Nanobody substitutions against Replication factor A protein 3

The target is Replication factor A protein 3 from Euthyneura.

Target sequence: MSLNDHTHPRINGSLLQNHLGKNICLLGLVKNVDRSGKSFTMTTSDKSDVQIQLQEPLSHSLSGLAEIQGKVISRNTVSCDNVVSLADATQNFDFVLYQKAIELTQRCPNYYIQGGNAED

Starting nanobody, numbered sequentially rather than by an antibody scheme: QVQLVESGGGMVQPGGSLRLSCAASGFTFSSSYMSWVRRAPGKGPEWVSSIDTKRGTTLYADSVKGRFTISRDNAKNTLYLQMNSLKPEDTALYYCAKEPDQGSGSRFDWGQGTQVTVSS

Predicted structure:
Amino acid sequence: MSLNDHTHPRINGSLLQNHLGKNICLLGLVKNVDRSGKSFTMTTSDKSDVQIQLQEPLSHSLSGLAEIQGKVISRNTVSCDNVVSLADATQNFDFVLYQKAIELTQRCPNYYIQGGNAED
Amino acid sequence: QVQLVESGGGMVQPGGSLRLSCAASGFTFSSSYMSWVRRAPGKGPEWVSSIDTKRGTTLYADSVKGRFTISRDNAKNTLYLQMNSLKPEDTALYYCAKEPDQGSGSRFDWGQGTQVTVSS
């Protein structure tokens, strides 16, 4: 049975402390990849740096825009289950708009969740 | 250099108790954010509990709340996890972890882990 996407809410790095132990989705810019390939730093649209821990070393380079799904294991670290490179979208991605969208979901969390659960 | 050494794991029947310890060195333990993280067979890391060693404030994952107690002894640079009412699903390798300082570029530091096995 496939996992539905609303179980991984989209957040930014400053919100990790409110999602400890929970599944989340982060989108941001890859900043550094550790020499082992087992972790990298992602800068999210709120300018927070998040450490991403991988289950297996990266098999190829990762740079630019990326999206991850994983579990929050600290206030600034996520254990990554899936990573998707969005490098081709890096130049055209509107970080200001994305940040505003994240902030809106924080103002109306029950409205957003109820719409997803009740009608569909 | 950060060093974290876990101990106190073992085999226990459901309903039993264990106390984990983590000896810490190489950083200012008394003003740190410390965590317990566990890895069950075939699964990724899962956050269990955190403590602000300076203020003494604690957070727990829902799955362990009321059963586990995190604590520290700043004089001994030691972190503890008291685990009561253990269940088979608590079986995991338990890691002591130091959270990196915000904005410092430092990484999330782990110990070697101590095995907890809960079986009937």
């Amino acid at each position: 049975m496939s996992l539905n996407d609303h179980t991984h809410p989209r957040i930014n790095g400053s919100l990790l402390q409110n999602h400890l132990g929970k599944n989340i989705c982060l989108l941001g810019l890859v900043k550094n990849v550790d020499r082992s390939g087992k972790s990298f730093t992602m800068t999210t649209s709120d300018k927070s740096d998040v450490q991403i821990q991988l289950q297996e070393p990266l098999s190829h380079s990762l740079s630019g825009l990326a999206e991850i799904q994983g579990k929050v294991i600290s206030r600034n670290t996520v254990s990554c289950d899936n990573v998707v490179s969005l490098a081709d979208a890096t130049q055209n991605f509107d970080f200001v708009l994305y940040q505003k969208a994240i902030e809106l979901t924080q103002r109306c969390p029950n409205y957003y969740i109820q719409g997803g659960n009740a009608e569909d | 250099q950060v060093q974290l050494v876990e101990s106190g794991g073992g085999m226990v029947q459901p309903g039993g108790s264990l106390r984990l310890s983590c000896a810490a060195s190489g950083f200012t333990f008394s003003s740190s954010y410390m965590s317990w993280v566990r890895r069950a067979p075939g699964k990724g890391p899962e956050w269990v509990s955190s403590i602000d060693t300076k203020r003494g404030t604690t957070l727990y994952a829902d799955s362990v709340k009321g059963r586990f107690t995190i604590s520290r002894d700043n004089a001994k640079n030691t972190l503890y996890l008291q685990m009561n009412s253990l269940k088979p699903e608590d079986t995991a390798l338990y890691y002591c972890a130091k959270e990196p300082d915000q904005g410092s570029g430092s990484r999330f530091d782990w110990g070697q882990g101590t095995q907890v096995t809960v079986s009937s």

All structures and binding outcomes here are computed predictions, and none comes from an experiment.

The first design changes the binder's Pro100 to Ala. The proline sits in the CDR3 loop and rests against Asn76, in a loop of the target. What does this do to predicted binding?

Result: It improves it, and this design becomes the running best. Ala100 makes a backbone hydrogen bond to target Asn76. Proline has a constrained backbone and no amide hydrogen, so replacing it probably lets the loop form this bond.

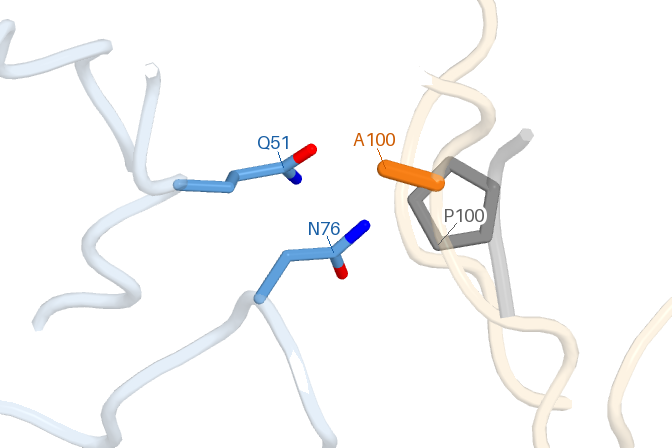
Pro100 to Ala, with the old side chain in gray, the new one in orange, and target Gln51 and Asn76 in blue. These views use one predicted model apiece and draw its polar contacts as dashes; the text counts only contacts that most of the models share.

Does Ala100 to Tyr, at the residue whose backbone now bonds to target Asn76, weaken or strengthen the modelled association?

Result: It weakens it, so Ala100 stays. Tyr100 keeps the bond and lies against target Gln51 and Asn76, but binder Glu99 loses contact with target Ser74. The large ring may gain its contacts by displacing its neighbor.

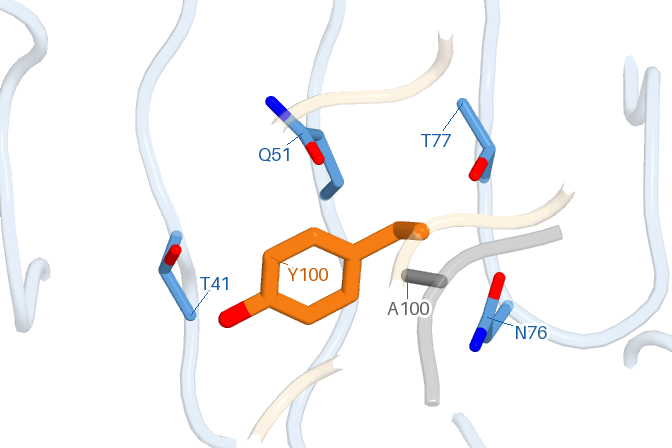
Ala100 to Tyr, with target Thr41, Gln51, Asn76 and Thr77.

In CDR3, Phe108 lies against target strand residues Ile73, Ser74 and Thr77, and its backbone hydrogen bonds to target Gln51. Is Phe108 to His predicted to make a better binder?

Result: No, a worse one. His108 only grazes target Ser74, Asn76 and Thr77, and binder Glu99 no longer rests on Ser74. Histidine may keep the awkward shape of a rigid ring while packing less well than phenylalanine.

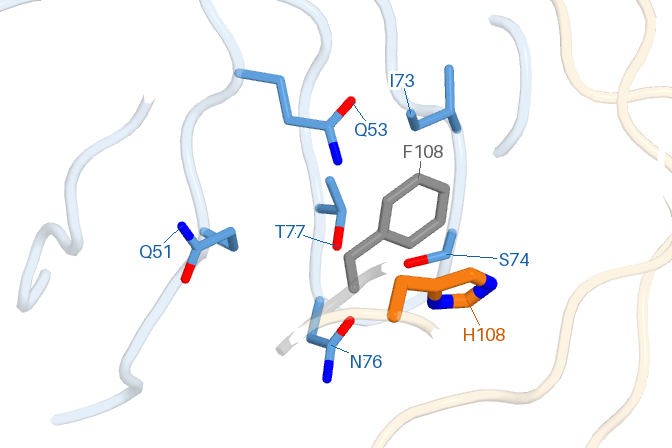
Phe108 to His, with target Gln51, Ile73, Ser74, Asn76 and Thr77.

Ser35, in CDR1, makes only faint contact with target Ile73. How does Ser35 to Arg affect predicted binding?

Result: It impairs it severely. The variant cannot be placed on the target with confidence, so its contacts are unknown. Possibly a long, charged side chain has no room where the serine fits.

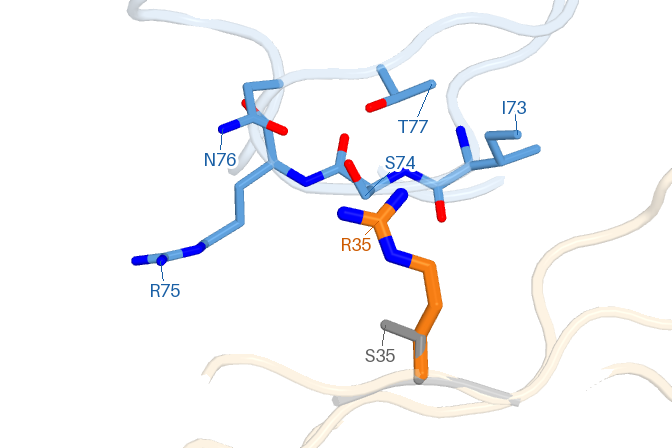
Ser35 to Arg, laid onto the earlier design's pose, with target Ile73 through Thr77.

Also in CDR1, Tyr33 leans on target Arg75. Does Tyr33 to Ile weaken or strengthen the computed association?

Result: It weakens it greatly, and no reliable bound arrangement emerges. An aromatic ring offers a flat face to arginine's charged group, which branched isoleucine probably cannot replace.

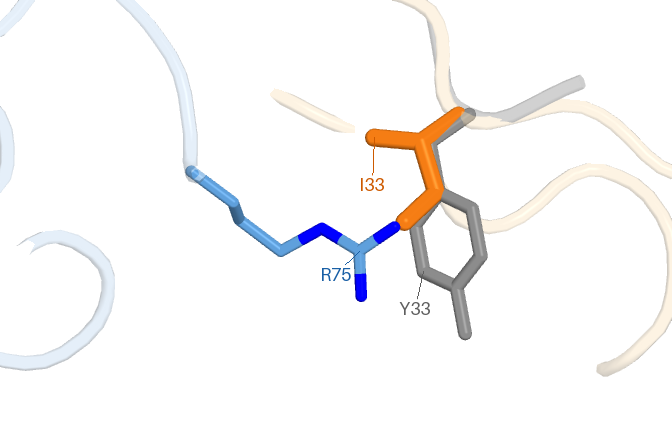
Tyr33 to Ile, laid onto the earlier design's pose, with target Arg75.

The running best still has Phe108 against target Ile73, Ser74 and Thr77, with a backbone bond to Gln51. Does Phe108 to Leu make a better predicted binder?

Result: Yes, it does, and the running best now carries Ala100 and Leu108. Leucine keeps the packing but gives up the Gln51 bond. Elsewhere, binder Pro45 reaches target Ile73, the Ala100 backbone bonds to target Arg75, and binder Gln102 bonds to the backbone of target Ser14. Removing the ring may let the nanobody settle more closely.

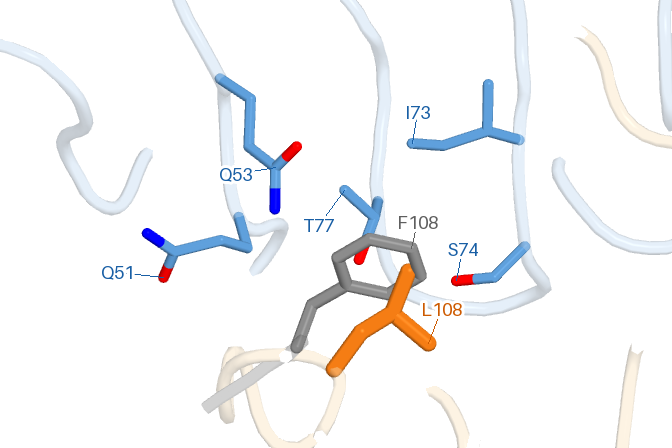
Phe108 to Leu, with target Gln51, Gln53, Ile73, Ser74 and Thr77.

Gly105, in CDR3, shares a backbone-to-backbone hydrogen bond with target strand residue Asp49. What is Gly105 to Glu expected to do to binding?

Result: Impair it. Glu105 merely brushes target Asn32 and Gln51. Binder Ala100 loses its bond to target Arg75, and binder Gln102 leaves target Ser14 and Gln17. The loop may need glycine's flexibility here, and repulsion from Asp49 could add to the cost.

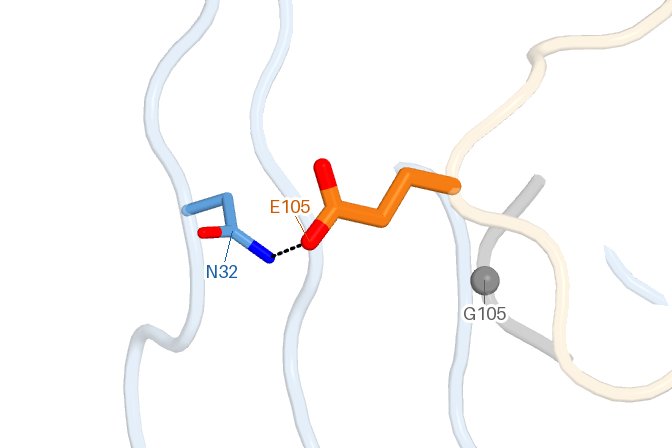
Gly105 to Glu, with the old binder laid onto the new pose and target Asn32 drawn.

The backbone of binder Ala100 bonds to target Arg75 and Asn76. Does Ala100 to Lys weaken or strengthen the predicted association?

Result: It weakens it sharply. Lys100 finds no lasting partner, and binder Gln102 loses target Ser14, Gln17 and Arg75. As with tyrosine, bulk seems to disturb the loop, and a positive charge near Arg75 may make matters worse.

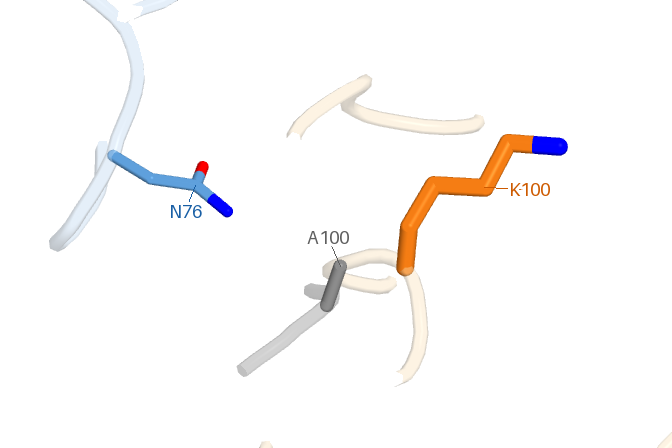
Ala100 to Lys, with target Asn76.

Does Gly105 to Arg, replacing the glycine that pairs with the backbone of target Asp49, make a better binder in the model?

Result: No, a worse one. Arg105 lies against Asp49, forms a salt bridge with it and makes a backbone bond to target Gln51. However, the backbone pairing is gone, and binder Gln102 loses target Ser14, Gln17 and Arg75. Since both charges do worse here, losing glycine is the likelier cause.

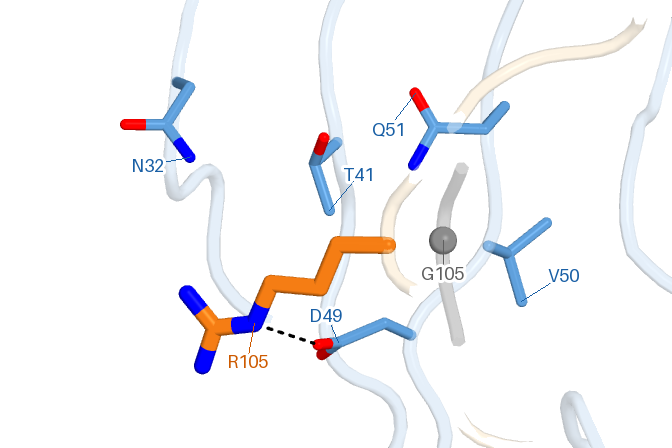
Gly105 to Arg, with target Asn32, Thr41, Asp49, Val50 and Gln51.

Ala100 to Gly removes the methyl group from the residue whose backbone holds target Arg75 and Asn76. What is the effect on computed binding?

Result: Essentially none, and Ala100 is kept. Gly100 retains the bond to Arg75 but not to Asn76, and binder Leu108 slips off target Ser74. The position seems to need a small residue with an available backbone more than the methyl itself.

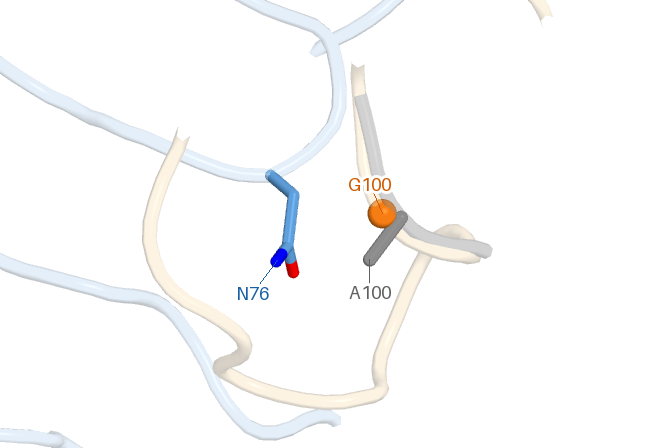
Ala100 to Gly, with target Asn76.

Binder Leu108 sits against target Ile73, Ser74 and Thr77. Does Leu108 to Asn weaken or strengthen the modelled association?

Result: It does neither appreciably, so Leu108 stays. Asn108 hydrogen bonds to target Ser74, Asn76 and Thr77, while binder Ala100 loses its bond to target Arg75 and binder Gln102 loses target Ser14 and Gln17. The amide suits this polar patch, and its bonds may offset the losses.

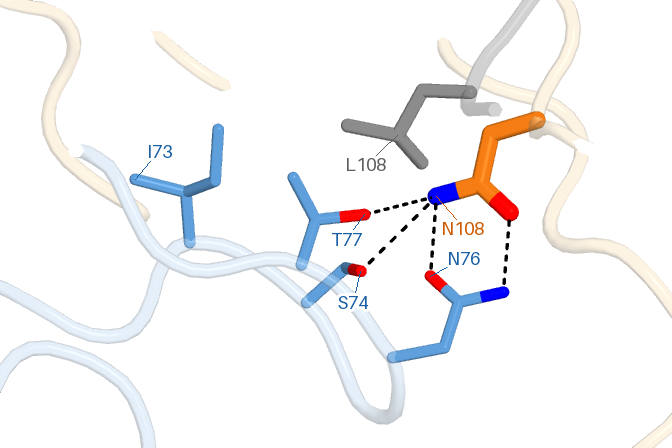
Leu108 to Asn, with target Ile73, Ser74, Asn76 and Thr77.

Leu59, in CDR2, just reaches target loop residue Leu20. Is Leu59 to Ala expected to make a better binder?

Result: No, it is about the same, and Leu59 is kept. Ala59 has no consistent contact. Binder Ala100 loses its bond to target Arg75, and binder Arg107 and Leu108 lose their packing with target Gln51 and Ser74, respectively. The leucine at 59 probably contributes little, though the contacts do not explain why the other losses go unpenalized.

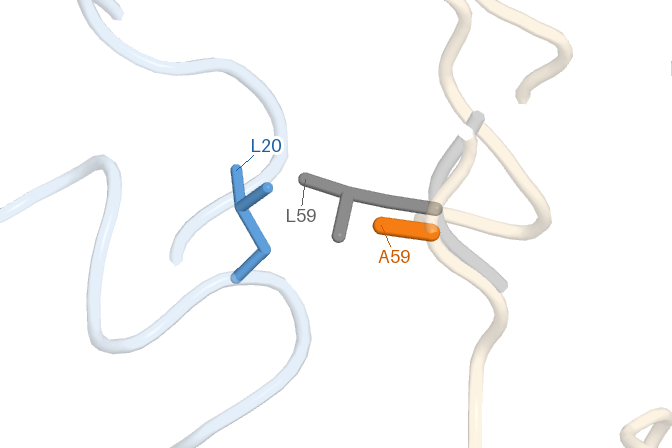
Leu59 to Ala, with target Leu20.

In CDR3, the backbone of Gly103 bonds to target Asn76 and to the backbone of target Asp49. How does Gly103 to Arg change predicted binding?

Result: It impairs it. Arg103 has no stable hold on the target, binder Ala100 loses its bond to target Arg75, and binder Gln102 parts from target Ser14 and Gln17. Glycine probably allows a close backbone approach that arginine obstructs.

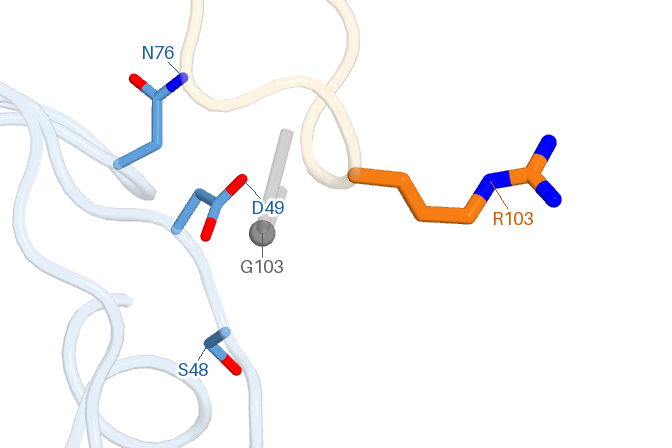
Gly103 to Arg, with target Ser48, Asp49 and Asn76.

Glu99, in CDR3, rests on target Ser74, forms a salt bridge with target Arg75 and hydrogen bonds to that arginine's backbone. Does Glu99 to His weaken or strengthen the computed association?

Result: It weakens it greatly, leaving no trustworthy model of the complex. Histidine lacks the negative charge, so losing the pairing with Arg75 is the likely cause.

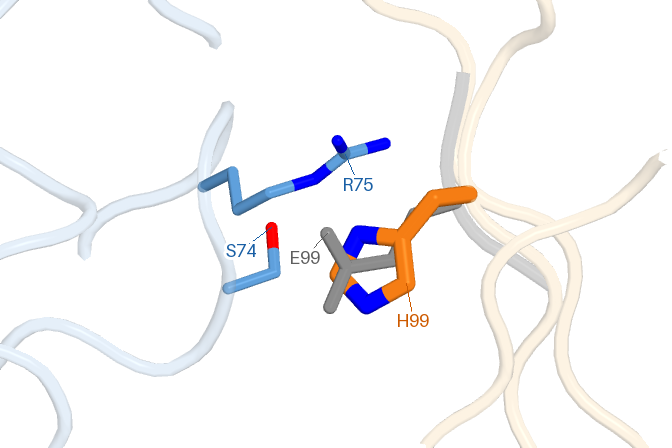
Glu99 to His, laid onto the earlier design's pose, with target Ser74 and Arg75.

Leu108 to Ser shortens the side chain that covers target Ile73, Ser74 and Thr77. Does it make a better predicted binder?

Result: No, it is much the same, and Leu108 remains. Ser108 only skims Ser74 and Thr77, and binder Gly103 loses its bond to target Asn76. With leucine, asparagine and serine faring alike, avoiding a ring seems to matter more here than hydrophobic packing.

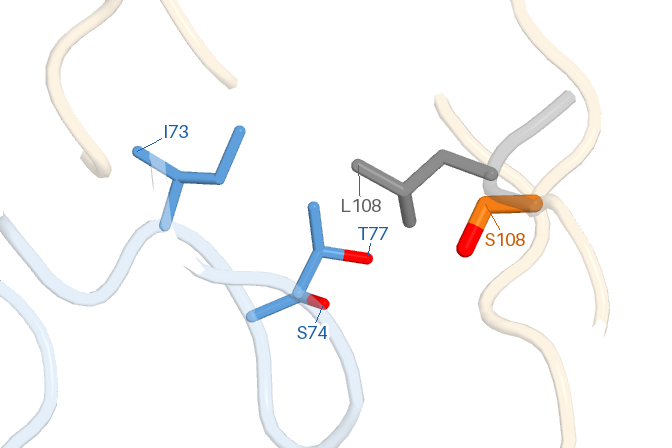
Leu108 to Ser, with target Ile73, Ser74 and Thr77.

Leu59 to Ile reshapes the CDR2 side chain that lightly touches target Leu20. What happens to modelled binding?

Result: There is no clear effect, and the running best stands. Ile59 touches Leu20 just as lightly. Binder Trp110 gains contact with target Gln53, while binder Ala100 loses its bond to target Arg75. As the alanine variant suggests, position 59 appears peripheral.

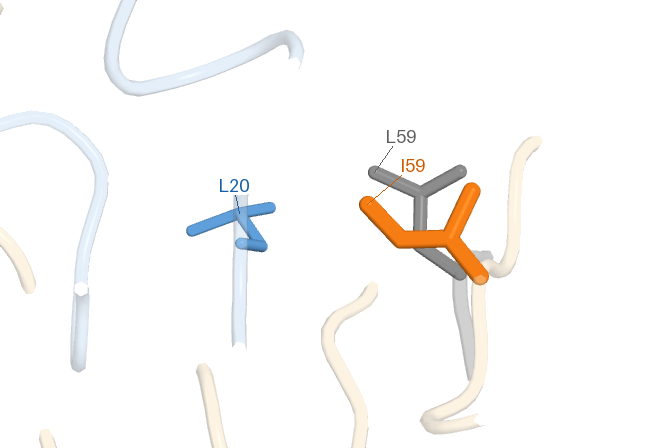
Leu59 to Ile, with target Leu20.

The best design overall carries Pro100 to Ala and Phe108 to Leu. It is predicted to bind far better than the start, with moderate confidence in its modelled interface.

Its sequence: QVQLVESGGGMVQPGGSLRLSCAASGFTFSSSYMSWVRRAPGKGPEWVSSIDTKRGTTLYADSVKGRFTISRDNAKNTLYLQMNSLKPEDTALYYCAKEADQGSGSRLDWGQGTQVTVSS

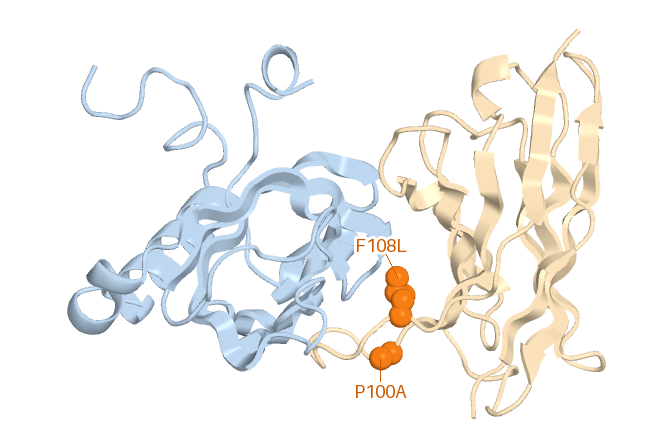
The whole final complex, with the target in pale blue, the binder in pale orange, and the substituted Ala100 and Leu108 side chains as orange spheres.

The predictions favor a binder built around the target's stretch from Ile73 to Thr77. Target Arg75 appears to want an aromatic ring at binder position 33 and an acidic side chain at 99, although only one replacement is tested at each. Binder framework residues Pro45, Trp47 and Trp110 cover target Ile73, binder Gln102 reaches the target helix at Gly13, Ser14 and Gln17, and binder Arg107 forms a salt bridge with target Asp34. None of these is varied, so their importance is inferred from contacts alone.

In CDR3, the predictions favor small residues that let the backbone make the hydrogen bonds: alanine or glycine at 100, and glycine at 103 and 105 opposite target Asp49. Position 108 accepts leucine, asparagine or serine, and position 59 accepts leucine, isoleucine or alanine. They disfavor proline or bulk at 100, aromatic rings at 108, arginine in place of the small Ser35, and long, charged side chains at 103 or 105, even one that adds a salt bridge.